A protein surface rich in aromatic and aliphatic side chains poses a problem of fit. It offers plenty of nonpolar area to bury, but a binder must match its shape while finding partners for the polar groups scattered through it. The site considered here, on carotenoid 1,2-hydratase from Leptospira, was of this kind. All structures and outcomes below were computed, and none was tested by experiment.

Target sequence: MTMSLIQIKKQFLELKAPESFPVGNFKAEWIGPKWFQTGASFSLNFMSFRHWWGKSFDGSEIAYNLFLPPNKTEFQMRYPMNLSIGKSKIDEKPSLILEYTKNAPFPWPFFIDEFRILNQTDFLGMSYNKFTPKLALPFLIRKS

Starting minibinder, 92 residues: NIAALGAAALYALTFVTPDGAKVEVVMEDGSGYSASVSVDEDEKSIEVKIDDPEGDRISLKVTFPTKAKYKDAKRKVEKFLKAFAEFEAAEQ

Here is the predicted structure of the unmutated complex.
């Protein structure tokens, strides 16, 4: 059986923030109940995230979202995010925090991504509306 | 179906903005197998509930400050659910 959203959140609470900003391209995967994975994937089509592939980091304070439409071989870099390592809105412990710039399309300026180390190649992520962090949505990013 | 209503709950997070919507969230262990979307015209609220016995019990209720904002959000949720049903039909 797949893990529930609550079980994944409990795992996230026990993880550590990275000590420095990541480097590389990380492929995103939804995790959790099948209804959630299906629903999250479909919802991105309504939220300007069609063909979202993952995140790109270069060690700086800026990350990008990577998009790969089905007939393309090169990533499209869109929707830059500002990085910091700081206090989580979920549990007040350290996380790698990503925030969209004000130029991102609605609703992304109201969303925060947080990442914590799962293993040497993977981060466990939580995406949430910053006004309601209790409903944080899990995903995995894996170094490609 | 539970996937459609789960997607609607995720989409409803886009309605939470600084301009006055009130949000109530419950997230706890699941105990049944149900999902619903309900609206209240007098309260100007949209509520999405999901209860998955192998997972989570989630409730998200957004109460809008004006009738106009409520009607716009309700229309968007209805459009979203229709699109999801068409998506699922195409997957069959």
């Amino acid at each position: 059986m797949t893990m529930s959203l609550i079980q994944i959140k409990k795992q996230f609470l026990e993880l550590k923030a990275p000590e420095s900003f990541p480097v590389g391209n990380f492929k995103a995967e939804w995790i959790g109940p099948k209804w959630f994975q299906t629903g999250a994937s479909f919802s991105l089509n309504f939220m300007s995230f069609r063909h979202w592939w993952g995140k790109s980091f270069d060690g700086s304070e800026i990350a990008y979202n990577l998009f790969l439409p089905p007939n393309k071989t090169e990533f499209q870099m869109r929707y830059p995010m500002n990085l910091s390592i700081g206090k989580s809105k979920i549990d007040e412990k350290p996380s790698l925090i990503l925030e969209y710039t004000k130029n991102a399309p609605f609703p992304w300026p109201f969303f925060i991504d947080e990442f914590r180390i799962l293993n040497q190649t993977d981060f466990l992520g939580m995406s949430y509306n910053k006004f309601t962090p209790k409903l944080a949505l899990p995903f995995l990013i894996r170094k490609s | 179906n539970i996937a459609a209503l789960g997607a609607a709950a995720l989409y409803a997070l886009t309605f939470v903005t600084p301009d006055g919507a009130k949000v109530e969230v419950v997230m706890e262990d699941g105990s049944g197998y149900s999902a619903s979307v309900s609206v209240d015209e007098d309260e100007k609220s949209i509520e999405v509930k999901i209860d998955d016995p192998e997972g989570d019990r989630i409730s998200l209720k957004v109460t809008f400050p004006t009738k106009a904002k409520y009607k716009d959000a309700k229309r968007k949720v209805e459009k979203f659910l229709k699109a999801f049903a068409e998506f699922e039909a195409a997957e069959q």

In each round, a variant was made from the best design so far, called the reference, and compared with it.

In round 1, L13G in the binder's first helix was strongly disfavored by the calculation. Leu13 had rested against target Leu135 and hydrogen-bonded through its backbone to target Asn129, whereas the variant could not be placed reliably. Glycine removes the side chain and tends to loosen a helix, and either effect may have mattered.

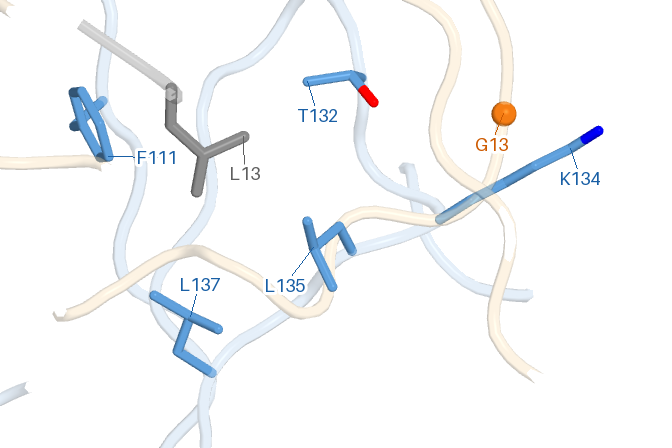
L13G overlaid on the earlier pose, with the old side chain gray, the new residue orange, and target Phe111, Thr132, Lys134, Leu135 and Leu137 blue. Here and below, any dashes link polar atoms that lie close in one sampled model; the text counts only contacts that most of the models share.

Round 2 combined A7L and A83G, and ranked far worse. In the first helix, Ala7 had sat against target Gly39; leucine also reached Trp35, Phe36 and Ala40, and the binder shifted. In the second helix, Gly83 nearly lost alanine's contact with target Phe46. Crowding and a weakened helix were both plausible causes.

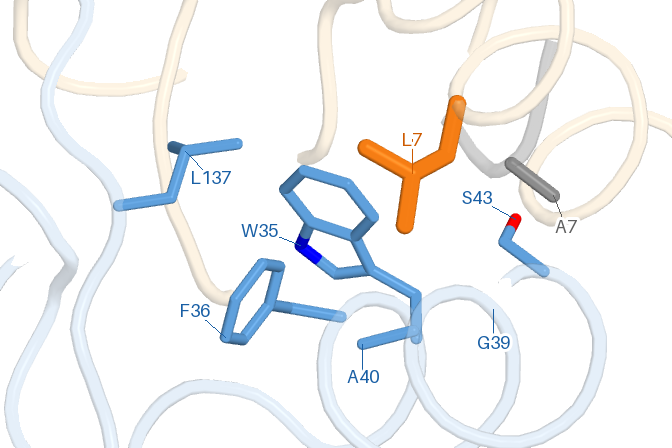
A7L among target Trp35, Phe36, Gly39 and Ala40.

In round 3, D56L in the binder's fourth strand was predicted to be highly deleterious. Asp56 had lain against target Ser4 and Leu5 and hydrogen-bonded to the backbone of Leu5 and Ile6. With leucine, whose side chain cannot accept such bonds, no dependable pose emerged, suggesting that the carboxylate served as an anchor.

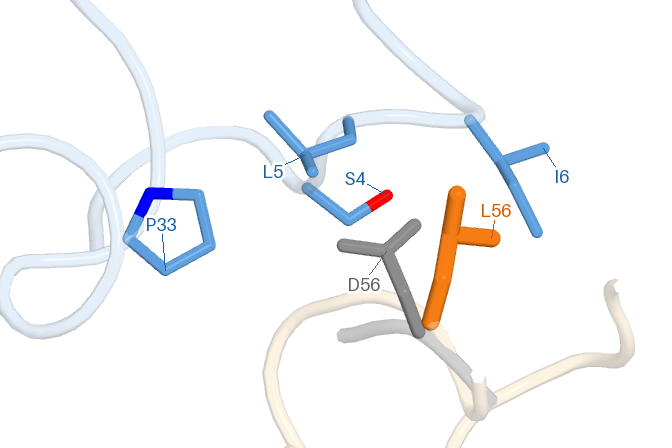
D56L overlaid on the earlier pose, beside target Ser4, Leu5, Ile6 and Pro33.

Round 4 paired A3I with D56Y and was computed to be very unfavorable. Binder residue 3 exchanged target Trp35 for Thr38. Tyr56 still touched target Ser4 and Leu5, but the hydrogen bonds to the target backbone were gone. This fitted an anchoring role for aspartate, although A3I may have shared the blame.

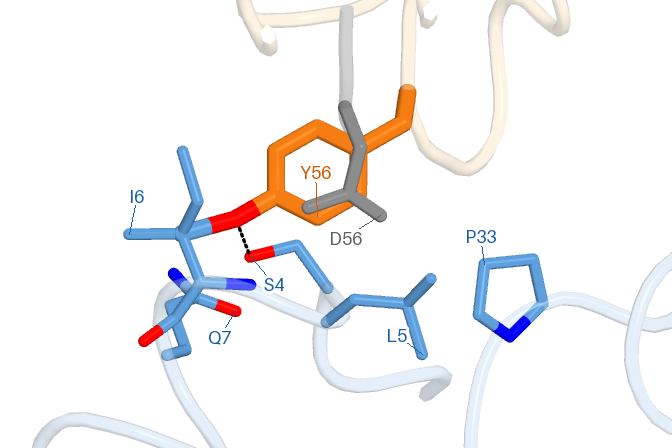
D56Y beside target Ser4, Leu5, Ile6 and Gln7.

In round 5, L13Y with F80I ranked worse, leaving the starting design as the reference. Tyr13 spread over target Phe111, Asn129, Thr132 and Leu135 and added hydrogen bonds, while Ile80 in the second helix kept phenylalanine's target neighbors, Phe42, Ser43 and Phe46. These apparently richer contacts did not explain the decline.

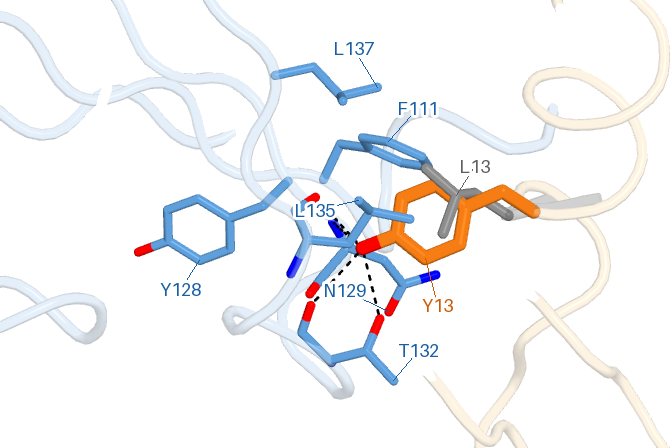
L13Y with target Phe111, Asn129, Thr132 and Leu135.

Round 6 introduced T14L in the first helix, which was strongly favored and became the reference. Thr14 had contacted target Met47 and Pro107. Leu14 instead met target Leu135 and Leu137, and its backbone hydrogen-bonded to Asn129. The binder had resettled, bringing its Ala4 to target Thr38 and its Ala7 to target Trp35. The benefit may therefore have come from the new pose as a whole.

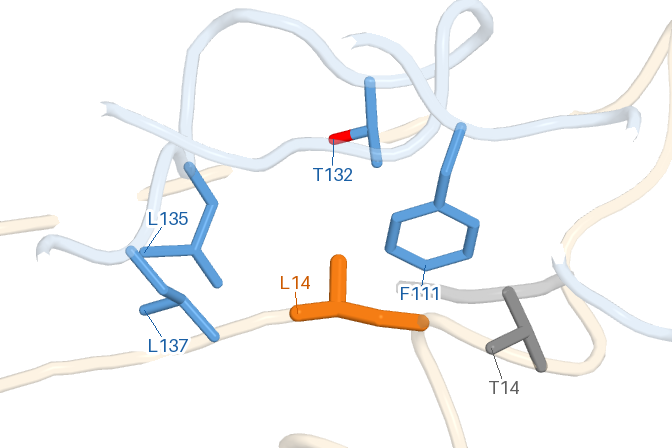
T14L, with the earlier binder overlaid on the new pose, near target Phe111, Thr132, Leu135 and Leu137.

In round 7, F80H ranked better and was carried forward. Phe80 had been covering target Phe42, Ser43, Phe46 and Met47. Histidine gave up Met47, kept the others and hydrogen-bonded to Ser43. A ring bearing polar nitrogens plausibly suited this patch, where a hydroxyl lay among aromatic side chains.

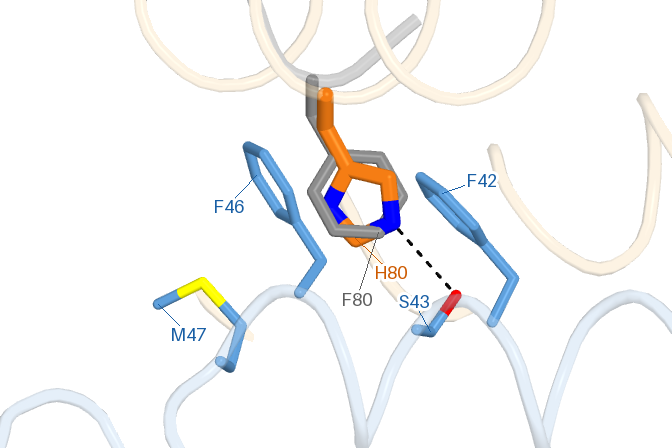
F80H facing target Phe42, Ser43, Phe46 and Met47.

Round 8 joined A3L with D52S; the pair was predicted to be beneficial and entered the reference. Leu3, like alanine before it, touched target Trp35. Ser52 in the third strand stayed against that ring but lost aspartate's hydrogen bond to it, while binder Glu54 gained contacts with target Ser4 and Pro33. The fit around the indole may have improved, but neither edit could be credited alone.

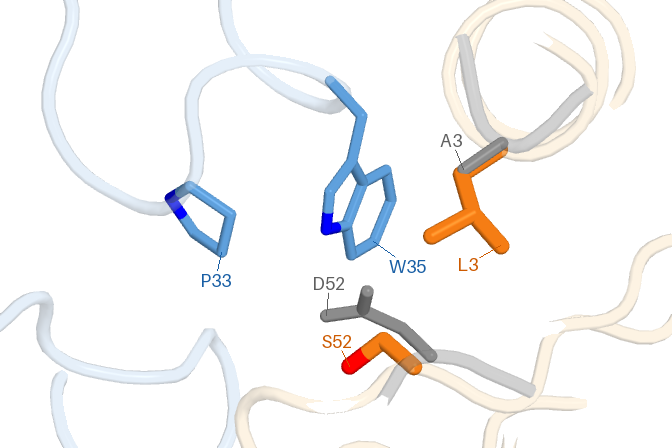
A3L and D52S near target Pro33 and Trp35.

In round 9, D29E in the first strand was predicted to be neutral and was not kept. Both acids formed a salt bridge with target Lys10, whose flexible side chain presumably accommodated either length.

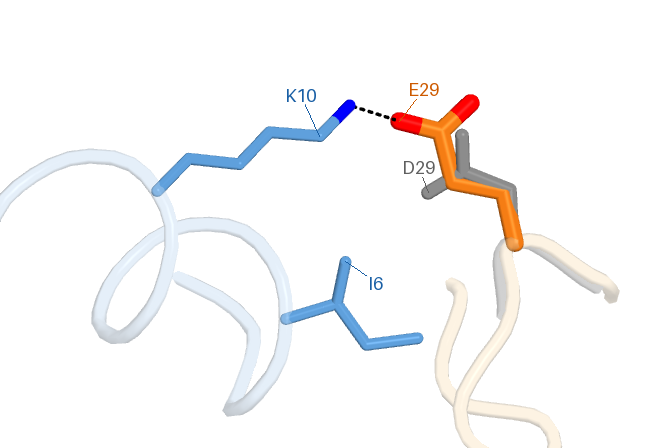
D29E beside target Ile6 and Lys10.

Round 10, D19P with K79A, ranked about level with the reference, which stayed unchanged. Proline preserved the binder loop's contact with target Phe131, while Ala79 in the second helix only grazed target Phe46, against which lysine had rested. Neither charge appeared essential, at least when both were removed together.

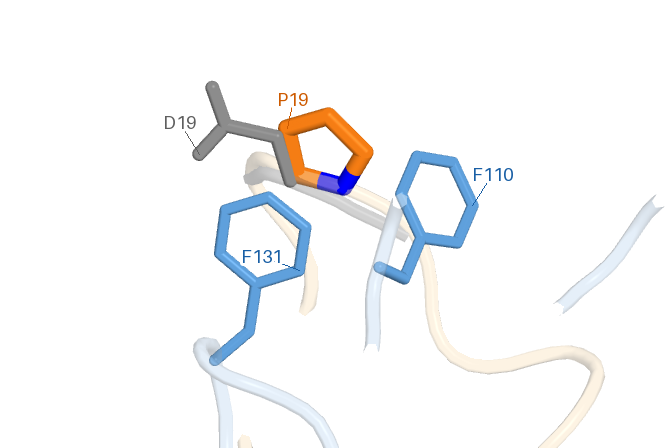
D19P next to target Phe110 and Phe131.

In round 11, K76W in the second helix was strongly disfavored. Lys76 had leaned on target Phe106, but tryptophan found no lasting partner. Binder Tyr11 and Phe15 also lost target Leu44 and Ser43, respectively, and binder Thr17 lost its backbone hydrogen bond to target Asn129. The rigid indole perhaps could not fit where a slender chain had lain.

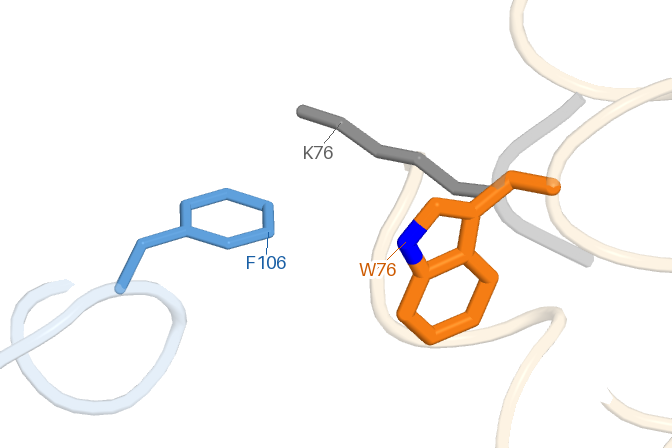
K76W and target Phe106.

Round 12 combined S52K and F87L, and was computed to be unfavorable. Lys52 did not maintain serine's contact with target Trp35, whereas Leu87 in the second helix still met target Phe42. Either a long, charged chain near the indole or the loss of an aromatic pairing could have been responsible.

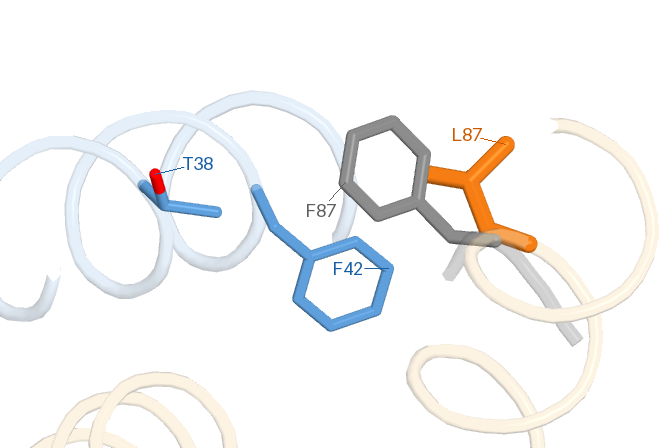
F87L near target Thr38 and Phe42.

In round 13, L3P with F84H ranked worse. Pro3 remained on target Trp35, but neighboring binder Ala4 lost target Trp35 and Thr38. His84 kept target Phe42 while giving up Thr38. Proline may have distorted the start of the helix, or histidine may have covered this patch less well than phenylalanine.

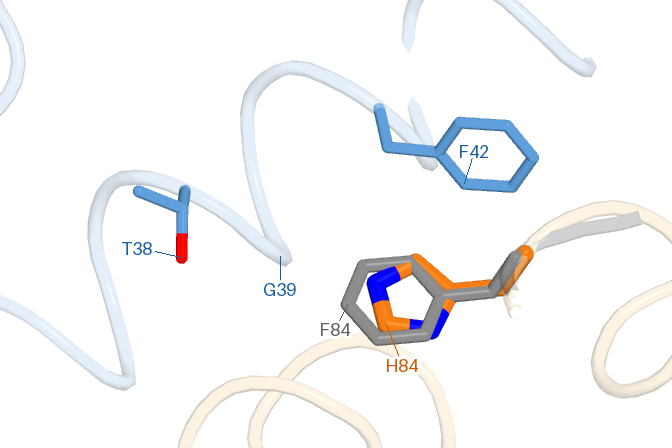
F84H near target Thr38, Gly39 and Phe42.

In round 14, V16Y at the end of the first helix was neither favored nor disfavored, and was set aside. Valine had scarcely reached target Phe106, whereas tyrosine lay against both Phe106 and Met47. Binder His80 meanwhile lost target Phe42, which may have offset the added packing.

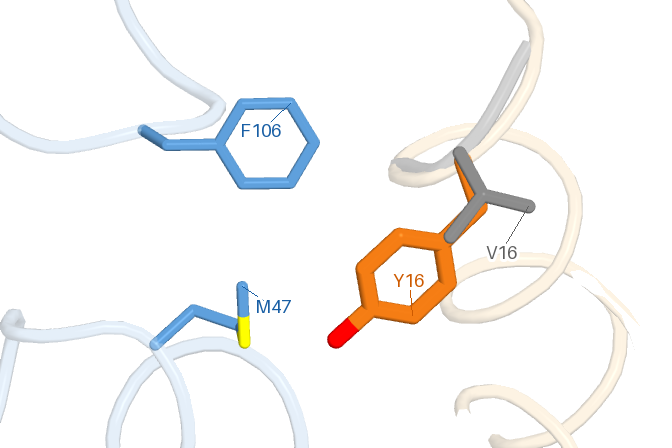
V16Y with target Met47 and Phe106.

Round 15 tested F84W, which was computed to be neutral and was not retained. Tryptophan contacted target Thr38 and Phe42, as phenylalanine had, while some contacts elsewhere lapsed. The position apparently had room for a larger ring but did not reward it.

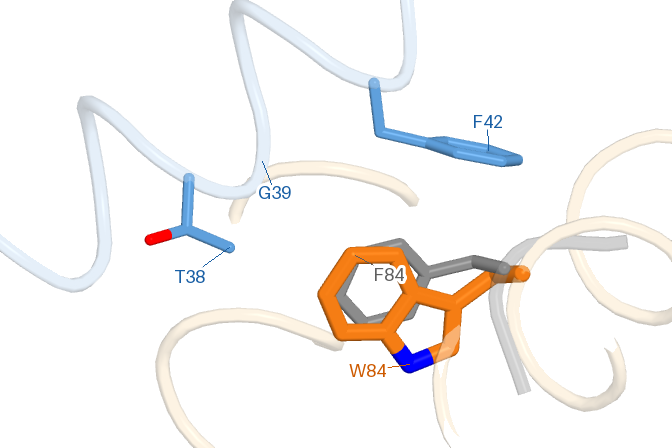
F84W beside target Thr38, Gly39 and Phe42.

In round 16, L14S ranked about the same, so leucine stayed. Serine lost the packing against target Leu135 and Leu137 but kept the backbone hydrogen bond to target Asn129. Leucine's nonpolar bulk thus seemed dispensable in this background, a caution against reading round 6 as a simple gain in burial. The contacts did not reveal why threonine had fared so differently.

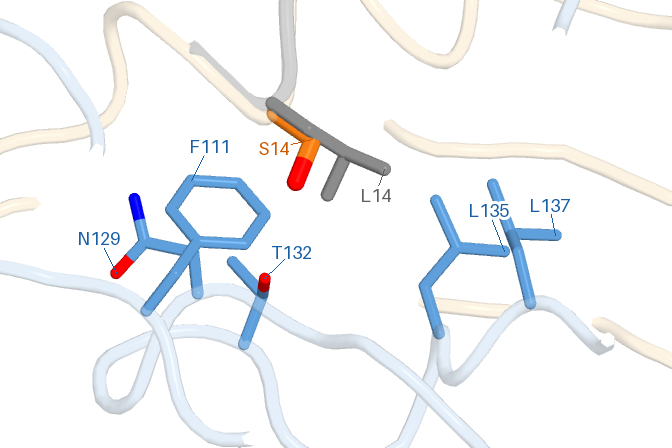
L14S among target Asn129, Thr132, Leu135 and Leu137.

In round 17, F15Y in the first helix was predicted to be neutral and was not adopted. Both rings nestled among target Ser43, Met47, Pro107, Trp108 and Phe111, and tyrosine added a hydrogen bond to the backbone of Ser43. That bond may only have repaid the cost of removing the hydroxyl from water.

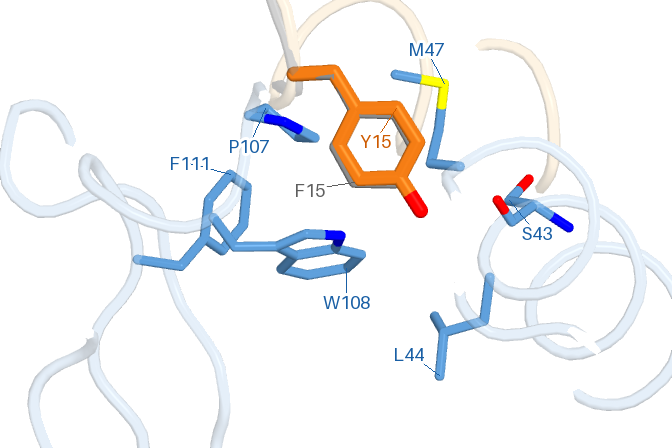
F15Y among target Ser43, Met47, Pro107, Trp108 and Phe111.

The best design overall was the reference from round 8, carrying A3L, T14L, D52S and F80H. It ranked far better than the start, and its interface was predicted with confidence.

Its sequence: NILALGAAALYALLFVTPDGAKVEVVMEDGSGYSASVSVDEDEKSIEVKIDSPEGDRISLKVTFPTKAKYKDAKRKVEKHLKAFAEFEAAEQ

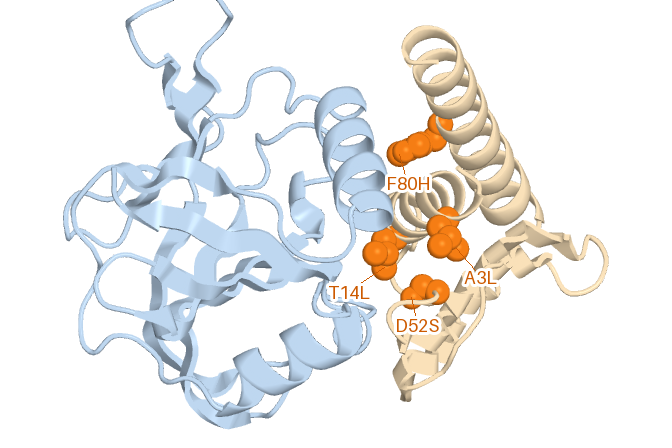
The whole complex, with the target pale blue, the binder pale orange, and the side chains from A3L, T14L, D52S and F80H as orange spheres.

Taken together, the predictions favored a broad nonpolar interface held in register by well-placed polar groups. On the binder's first helix, Leu3, Ala4 and Ala7 gathered around target Trp35, Leu10 met target Leu135 and Leu137, and Tyr11 lay among target Phe36, Ala40 and Leu44. Binder position 15 accepted phenylalanine or tyrosine, and position 14 accepted leucine or serine, each bonding through its backbone to target Asn129. On the second helix, the preferred arrangement put histidine at 80 beside target Ser43, lysine at 76 against target Phe106, and nonpolar aromatic rings at 84 and 87 on target Phe42. In the strands, it placed aspartate at 56 against the backbone of target Leu5 and Ile6, a small residue at 52 beside target Trp35, and either acid at 29 opposite target Lys10.

The predictions argued most directly against leucine at binder position 56, tryptophan at 76 and, in the starting pose, glycine at 13. The cases against bulk at 7, proline at 3, lysine at 52, glycine at 83, histidine at 84 and leucine at 87 were less certain, because each came paired with another edit. Extra contacts alone were no assurance of a better ranking.